Mutating a nanobody against a bacterial DUF2442 domain-containing protein

Target sequence: MLHVIDAKYIGDYKISIEFNDGYRFVADFKSVIKSDHRPIVQQLADIKFFKDFTLQVHTITWPNGVDFAPEFIKSLQ

Starting nanobody, numbered sequentially along its chain: QVQLQESGGGLVQPGGSLRLSCAASGLTIRDYYMSWYRQAPGKERELVATTSTDGSDTQYADSVKGRFTISRDNAKNTVSLQMNSLKPEDTAVYYCNLLKWEGDDPILYWGQGTQVTVSS

A model of the two together, with the target as the first chain:
């Protein structure tokens, strides 16, 4: 099962993501946020809030409860 | 000049109700996501309620679901928060927020805040 094991914000809505299979890449979330019309996801557009993610339940999670599946994150390459 | 003016805060007993209002000037709210946030002393600012540009998609913090209702009136250029069954835990400064994307740039406006105090 794919897990996110490390995540580091590197600027401009980009997060360096490492998976449990050893793969690492830089995921760009700007388009993801902009295109998601759910208002709770739009909170991530505030960069101070965007940076406040943690690793919960094997993926990145924001304090408002938004998360993305590890498979979805890997698809953003 | 863009201004957001919050009103409707105050002191209320537990179980009471308040209606907050945020009036925008210098812009039309039609294109903006509109949200209410709150910040209690010593805590981080948290999202309370948020609504899409036409009001069709609305989401609430779990702690206020069923008690608070966000609404927007694009013709009056206002957003409101009806707060029912108030609890001491709802005590905070409440902030109005507008957000839209202009190209790849997010544009955010914040109000100055209105105090809500729920106390016996």
């Amino acid at each position: 099962m794919l897990h996110v094991i490390d995540a580091k914000y590197i600027g401009d809505y980009k997060i360096s993501i490492e998976f449990n299979d050893g793969y690492r890449f830089v995921a760009d979330f700007k388009s993801v946020i902009k295109s998601d019309h759910r208002p709770i996801v739009q909170q991530l557009a505030d960069i101070k809030f965007f940076k406040d993610f943690t690793l919960q339940v094997h993926t990145i999670t924001w304090p408002n409860g938004v998360d993305f599946a590890p498979e979805f994150i890997k698809s953003l390459q | 000049q863009v201004q957001l003016q919050e009103s409707g805060g105050g002191l209320v007993q537990p179980g009471g109700s308040l209606r907050l209002s945020c009036a925008a000037s210098g812009l039309t709210i039609r294109d903006y996501y509109m949200s209410w946030y709150r910040q209690a002393p010593g805590k981080e600012r948290e999202l309370v309620a948020t609504t899409s540009t036409d009001g069709s998609d609305t989401q609430y913090a779990d702690s206020v679901k069923g008690r608070f209702t966000i609404s927007r009136d694009n013709a009056k250029n206002t957003v409101s928060l009806q707060m029912n069954s108030l609890k001491p835990e709802d005590t905070a400064v409440y902030y109005c927020n507008l957000l839209k994307w202009e190209g790849d740039d997010p544009i955010l406006y914040w109000g100055q805040g209105t105090q809500v105090t729920v106390s016996s």

All structures and changes in binding described here are computational predictions, not experimental observations.

1. The first candidate carries Ser52Phe/Asp104Glu. The nanobody's Ser52, in CDR2, grazes target Pro39, while Asp104, in CDR3, lies against target Lys30 and forms a salt bridge with Lys34. The candidate ranks lower than its parent, the starting design, and is dropped. Phe52 meets target His37, and Glu104 keeps the salt bridge while hydrogen bonding to the Lys30 backbone. Since the charge pairing survives, the bulky ring is the likelier cause.

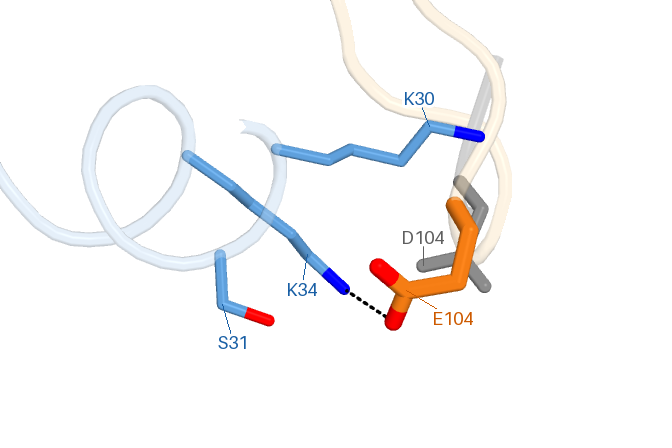
Asp104Glu beside target Lys30, Ser31 and Lys34, with the old side chain gray, the new one orange and the target's residues blue. Each close-up shows one of several predicted models, with close polar atoms joined by dashes; some don't hold up in repeat predictions, and the text doesn't count them.

2. Gln59His alters a CDR2 residue that rests on target Ile40 and hydrogen bonds to its backbone. This candidate ranks higher and becomes the parent. His59 retains the packing without the hydrogen bond, so a flat, compact ring may cover the nonpolar isoleucine better than a flexible amide does.

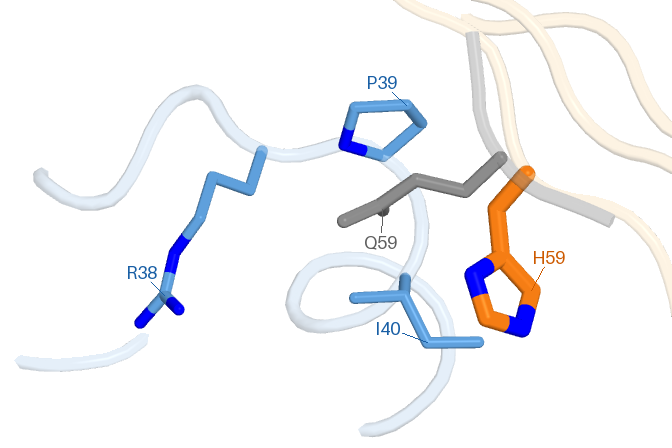
Gln59His with target Arg38, Pro39 and Ile40.

3. Thr51Asn/Pro106Phe changes two peripheral residues: Thr51 in CDR2 brushes target Pro39, and Pro106 in CDR3 brushes target Tyr13 and Ala45. The pair ranks lower. Phe106 packs against Ala45 and Asp46, and some contacts form elsewhere, but the nanobody's Leu99 leaves Ala45, Trp101 leaves target Ile33, and Tyr33 loses a hydrogen bond to the target's His37 backbone. Replacing the rigid proline may reshape CDR3, although Asn51 could also contribute.

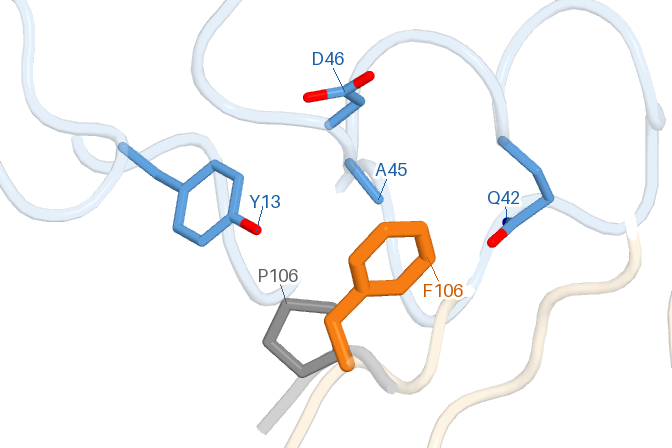
Pro106Phe with target Tyr13, Gln42, Ala45 and Asp46.

4. Leu99Asn/Pro106Gly replaces the same proline together with a CDR3 leucine that sits against target Gln42 and Ala45. The result ranks far lower, and no reliable binding arrangement is predicted. Asparagine is a polar substitute for a nonpolar contact, and glycine loosens the backbone, so either could unsettle the loop.

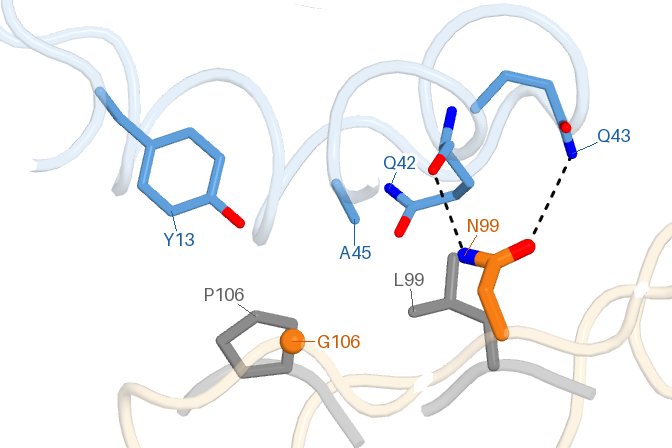
Leu99Asn/Pro106Gly with target Tyr13, Gln42, Gln43 and Ala45.

5. Asp57Glu lengthens a CDR2 side chain that touches target Pro39. The ranking is essentially unchanged, and the parent stays. Glu57 makes the same contact, and an uncharged proline presumably has little reason to favor one acid over the other.

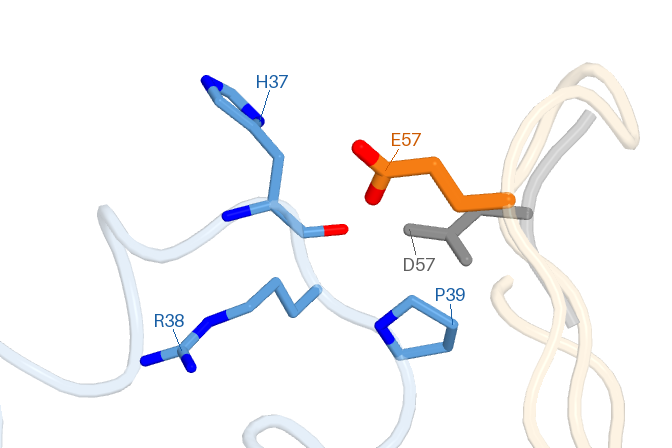
Asp57Glu with target His37, Arg38 and Pro39.

6. Gly103Ser/Asp104Glu changes the CDR3 residues that hold target Lys34, Gly103 through a backbone hydrogen bond and Asp104 through its charge. The candidate ranks about level with the parent and is not kept. Both interactions persist, Glu104 bonds to the Lys30 backbone, and the nanobody's Trp101 reaches target Tyr13. This tolerance of glutamate strengthens the suspicion against Phe52 in the first candidate.

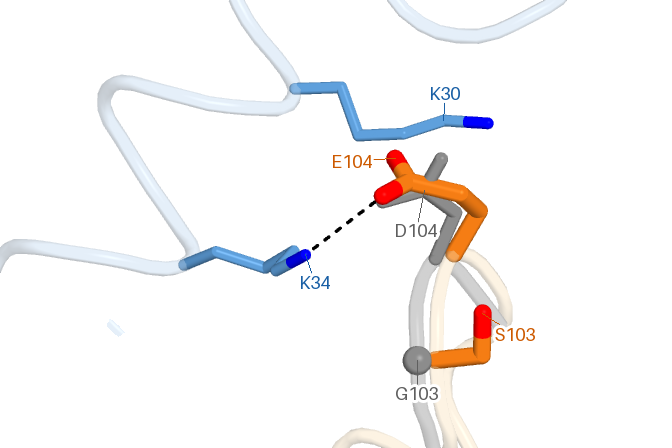
Gly103Ser/Asp104Glu with target Lys30 and Lys34.

7. In Tyr32Phe/Leu108Phe, the CDR1 tyrosine has no lasting contact with the target, whereas the CDR3 leucine leans on target Asp46. The combination ranks higher, and both mutations pass into the new parent. Phe32 remains off the interface, but Phe108 covers Ala45 as well as Asp46, while the nanobody's framework Tyr37 loses its packing on target Gln43. Broader coverage by the ring is a plausible explanation, though neither mutation is tested alone.

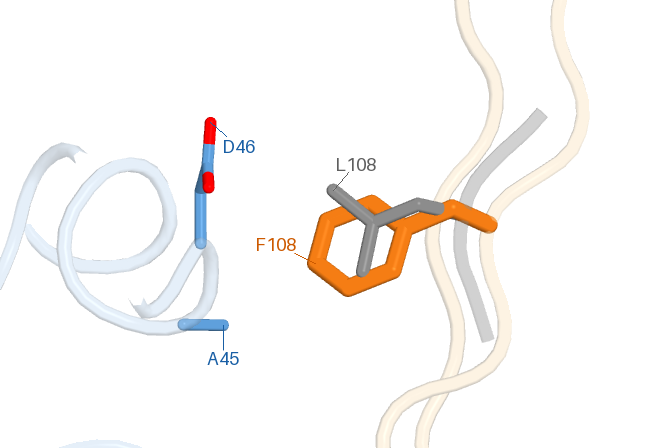
Leu108Phe with target Ala45 and Asp46.

8. Thr51Trp/His59Tyr enlarges two CDR2 residues, the threonine at the edge of target Pro39 and the histidine on target Ile40. It ranks far below the parent. Trp51 finds no steady contact, and Tyr59 spreads over both Pro39 and Ile40, while the nanobody's Tyr33 comes off Pro39 and Leu99 off Gln42. The added bulk may displace these neighbors.

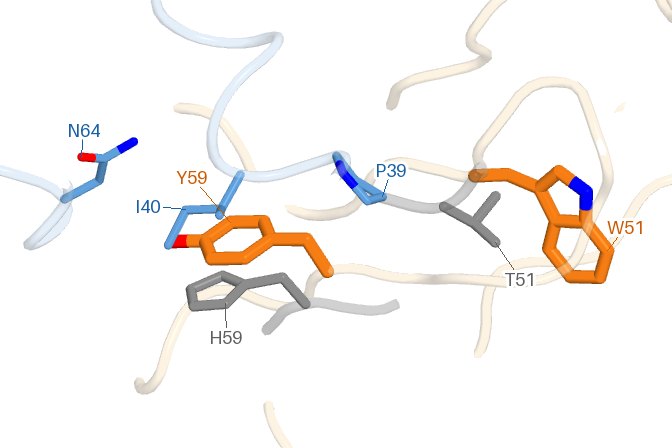
Thr51Trp/His59Tyr with target Pro39, Ile40 and Asn64.

9. Thr50Phe/Asp104Gln replaces a CDR2 threonine lying on target Pro39 and the acid paired with target Lys34. A much lower ranking follows. Phe50 contacts Pro39 and Gln42, but the nanobody's Tyr33 and Leu99 lose their respective packing on those residues, suggesting crowding. Neutral Gln104 cannot form the salt bridge and only skims the target. Both changes could be costly.

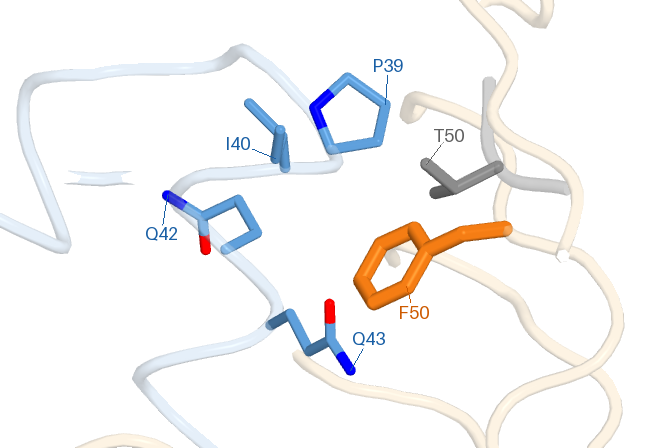
Thr50Phe with target Pro39, Ile40, Gln42 and Gln43.

10. Trp101Ile/Gly103Asp acts on the middle of CDR3. Trp101 lies across target Lys30, Ile33, Lys34 and Ala45 and hydrogen bonds to Gln42, while the Gly103 backbone bonds to Lys34. This candidate ranks far lower, with no dependable model of the complex. Isoleucine offers neither the indole's broad face nor its hydrogen bond donor, which probably matters, though Asp103 may also disturb the loop.

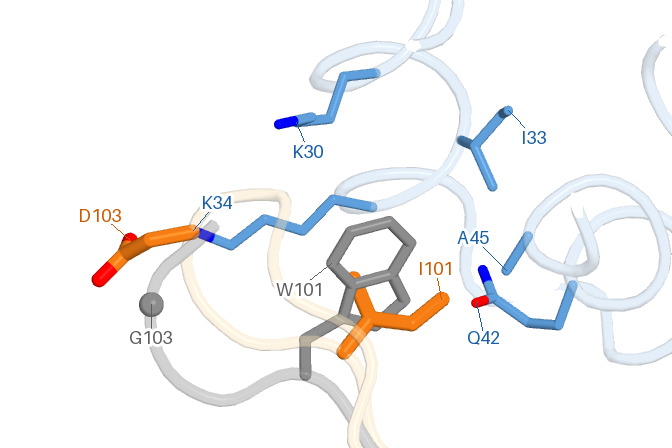
Trp101Ile/Gly103Asp laid onto the parent's pose, with target Lys30, Ile33, Lys34, Gln42 and Ala45.

11. Tyr33Ser/Asp104Trp exchanges the CDR1 ring resting on target Pro39 and Gln42, along with the acid facing Lys34. Relative to the parent, it ranks much lower. Ser33 hardly reaches the target. Trp104 packs along Lys30, Ser31 and Lys34 and bonds to the Lys30 backbone, but makes no salt bridge. The nanobody's Leu99 and Trp101 also lose their hold on Gln42, so the new packing apparently cannot make up for what is removed.

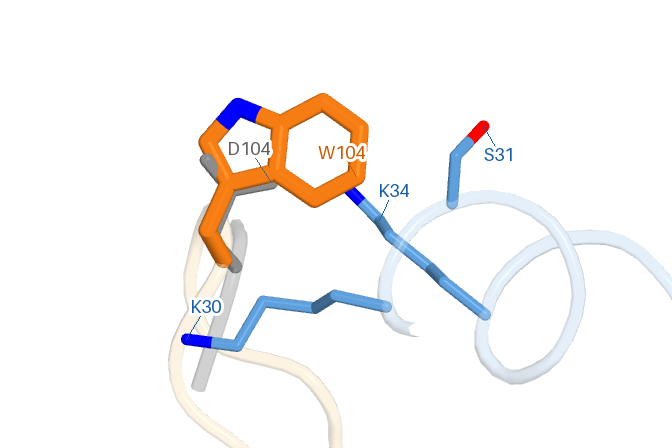
Asp104Trp with target Lys30, Ser31 and Lys34.

12. Tyr33Arg/Asp104Ser revisits the same ring over target Pro39 and Gln42 and the same partner of Lys34. It too ranks far lower. Arg33 preserves the packing and adds a hydrogen bond to the target's Asp36 backbone, whereas Ser104 bonds only to the Lys30 backbone. The missing salt bridge is a common thread with candidates 9 and 11, although each carries a second mutation.

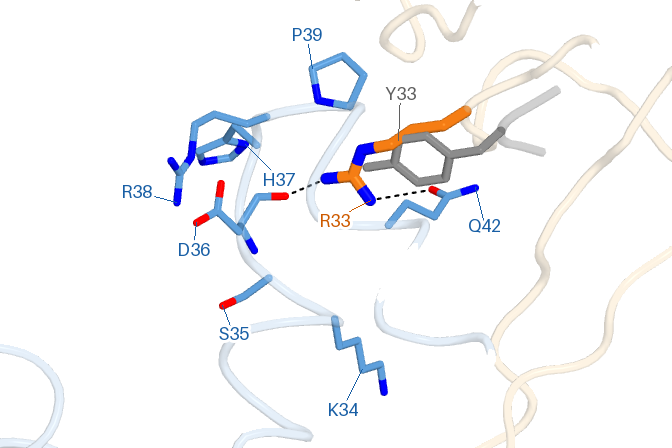
Tyr33Arg with target Asp36, His37, Pro39 and Gln42.

13. Ser52Arg/Leu99Ile changes the serine that lightly touches target His37 and Pro39 and the leucine seated on Gln42 and Ala45. The candidate ranks well below its parent. Arg52 hydrogen bonds to His37 and the framework gains contacts, but Ile99 scarcely reaches the leucine's partners. Branching closer to the backbone may spoil that fit, and a large residue at position 52 again accompanies a decline.

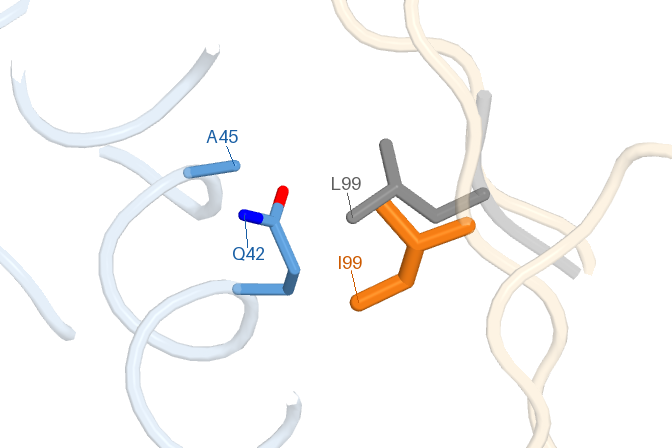
Leu99Ile with target Gln42 and Ala45.

14. Thr28Ser/Asp57Glu involves a CDR1 threonine with no steady target contact and the aspartate beside target Pro39. The two designs rank about equally, so the parent is retained. Ser28 stays clear of the target and Glu57 still touches Pro39, consistent with the earlier indifference to this acid's length.

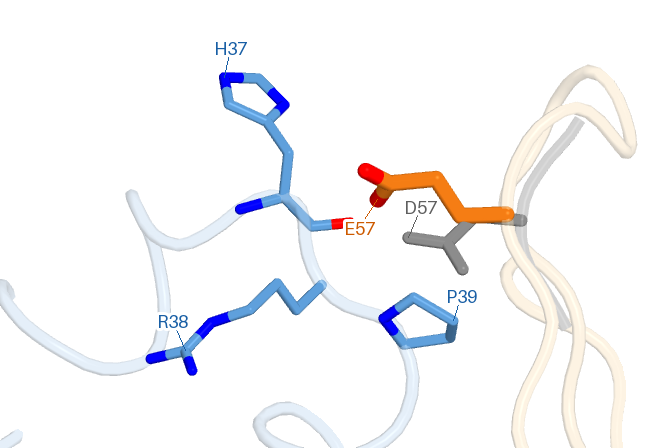
Asp57Glu with target His37, Arg38 and Pro39.

15. Met34Ala/Asp104Glu shortens a CDR1 residue that makes no regular target contact and lengthens the acid engaging target Lys30 and Lys34. This candidate ranks higher and takes over as parent. Glu104 keeps the packing and the salt bridge, and Ala34 stays off the interface, so the contacts do not explain the gain. Because Glu104 brought no improvement in earlier pairings, an indirect effect of Ala34 is possible.

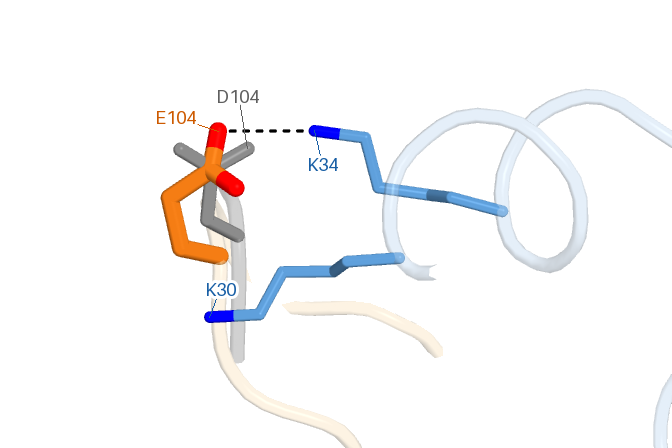
Asp104Glu with target Lys30 and Lys34.

16. Leu99Gly/Trp101Val reduces two CDR3 side chains that together cover target Tyr13, Lys30, Ile33, Lys34, Gln42 and Ala45. It ranks far lower, and the prediction settles on no convincing complex. Glycine and valine are probably too small to span this surface.

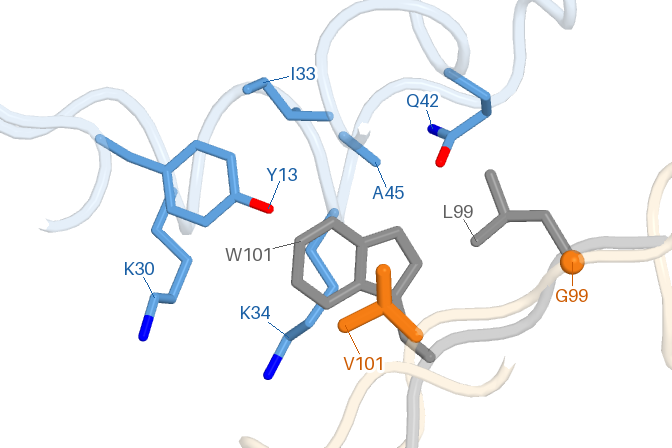
Leu99Gly/Trp101Val laid onto the parent's pose, with target Tyr13, Lys30, Ile33, Lys34, Gln42 and Ala45.

The best design is candidate 15, which carries Tyr32Phe/Met34Ala/Gln59His/Asp104Glu/Leu108Phe. It ranks far higher than the starting nanobody, and its interface is predicted with confidence.

Final sequence: QVQLQESGGGLVQPGGSLRLSCAASGLTIRDFYASWYRQAPGKERELVATTSTDGSDTHYADSVKGRFTISRDNAKNTVSLQMNSLKPEDTAVYYCNLLKWEGEDPIFYWGQGTQVTVSS

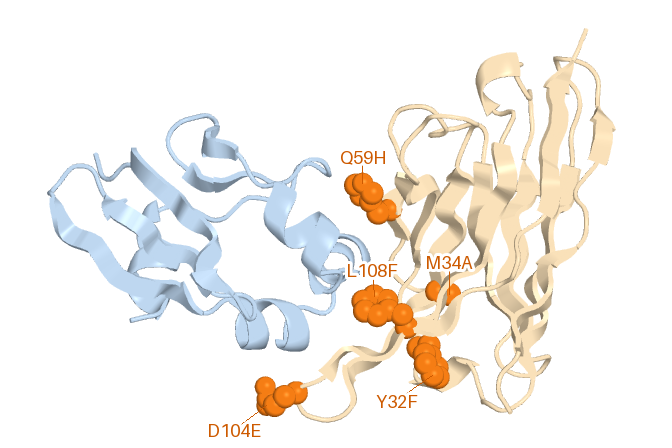
The final complex, with the target pale blue, the nanobody pale orange and the side chains that differ from the start as orange spheres.

The predictions favor a binder that covers this largely helical site with closely fitted nonpolar groups and answers target Lys34 with a negative charge. In CDR3, that means a broad tryptophan at position 101, leucine at 99 against target Gln42 and Ala45, and aspartate or glutamate at 104, supported by a backbone hydrogen bond from 103. Phenylalanine at 108 appears to suit target Ala45 and Asp46, and in the final model the nanobody's framework Arg45 also forms a salt bridge with Asp46.

Around target Pro39 and Ile40, the favored binder residues are tyrosine at 33, a small threonine at 50 and histidine at 59, with either acid at 57. The changes to avoid are added bulk at positions 50 to 52, smaller residues at 99 or 101, loss of the charge at 104 and replacement of Pro106. These cautions rest on paired mutations, but they share a lesson: a new contact seldom improves predicted binding when established ones are lost with it.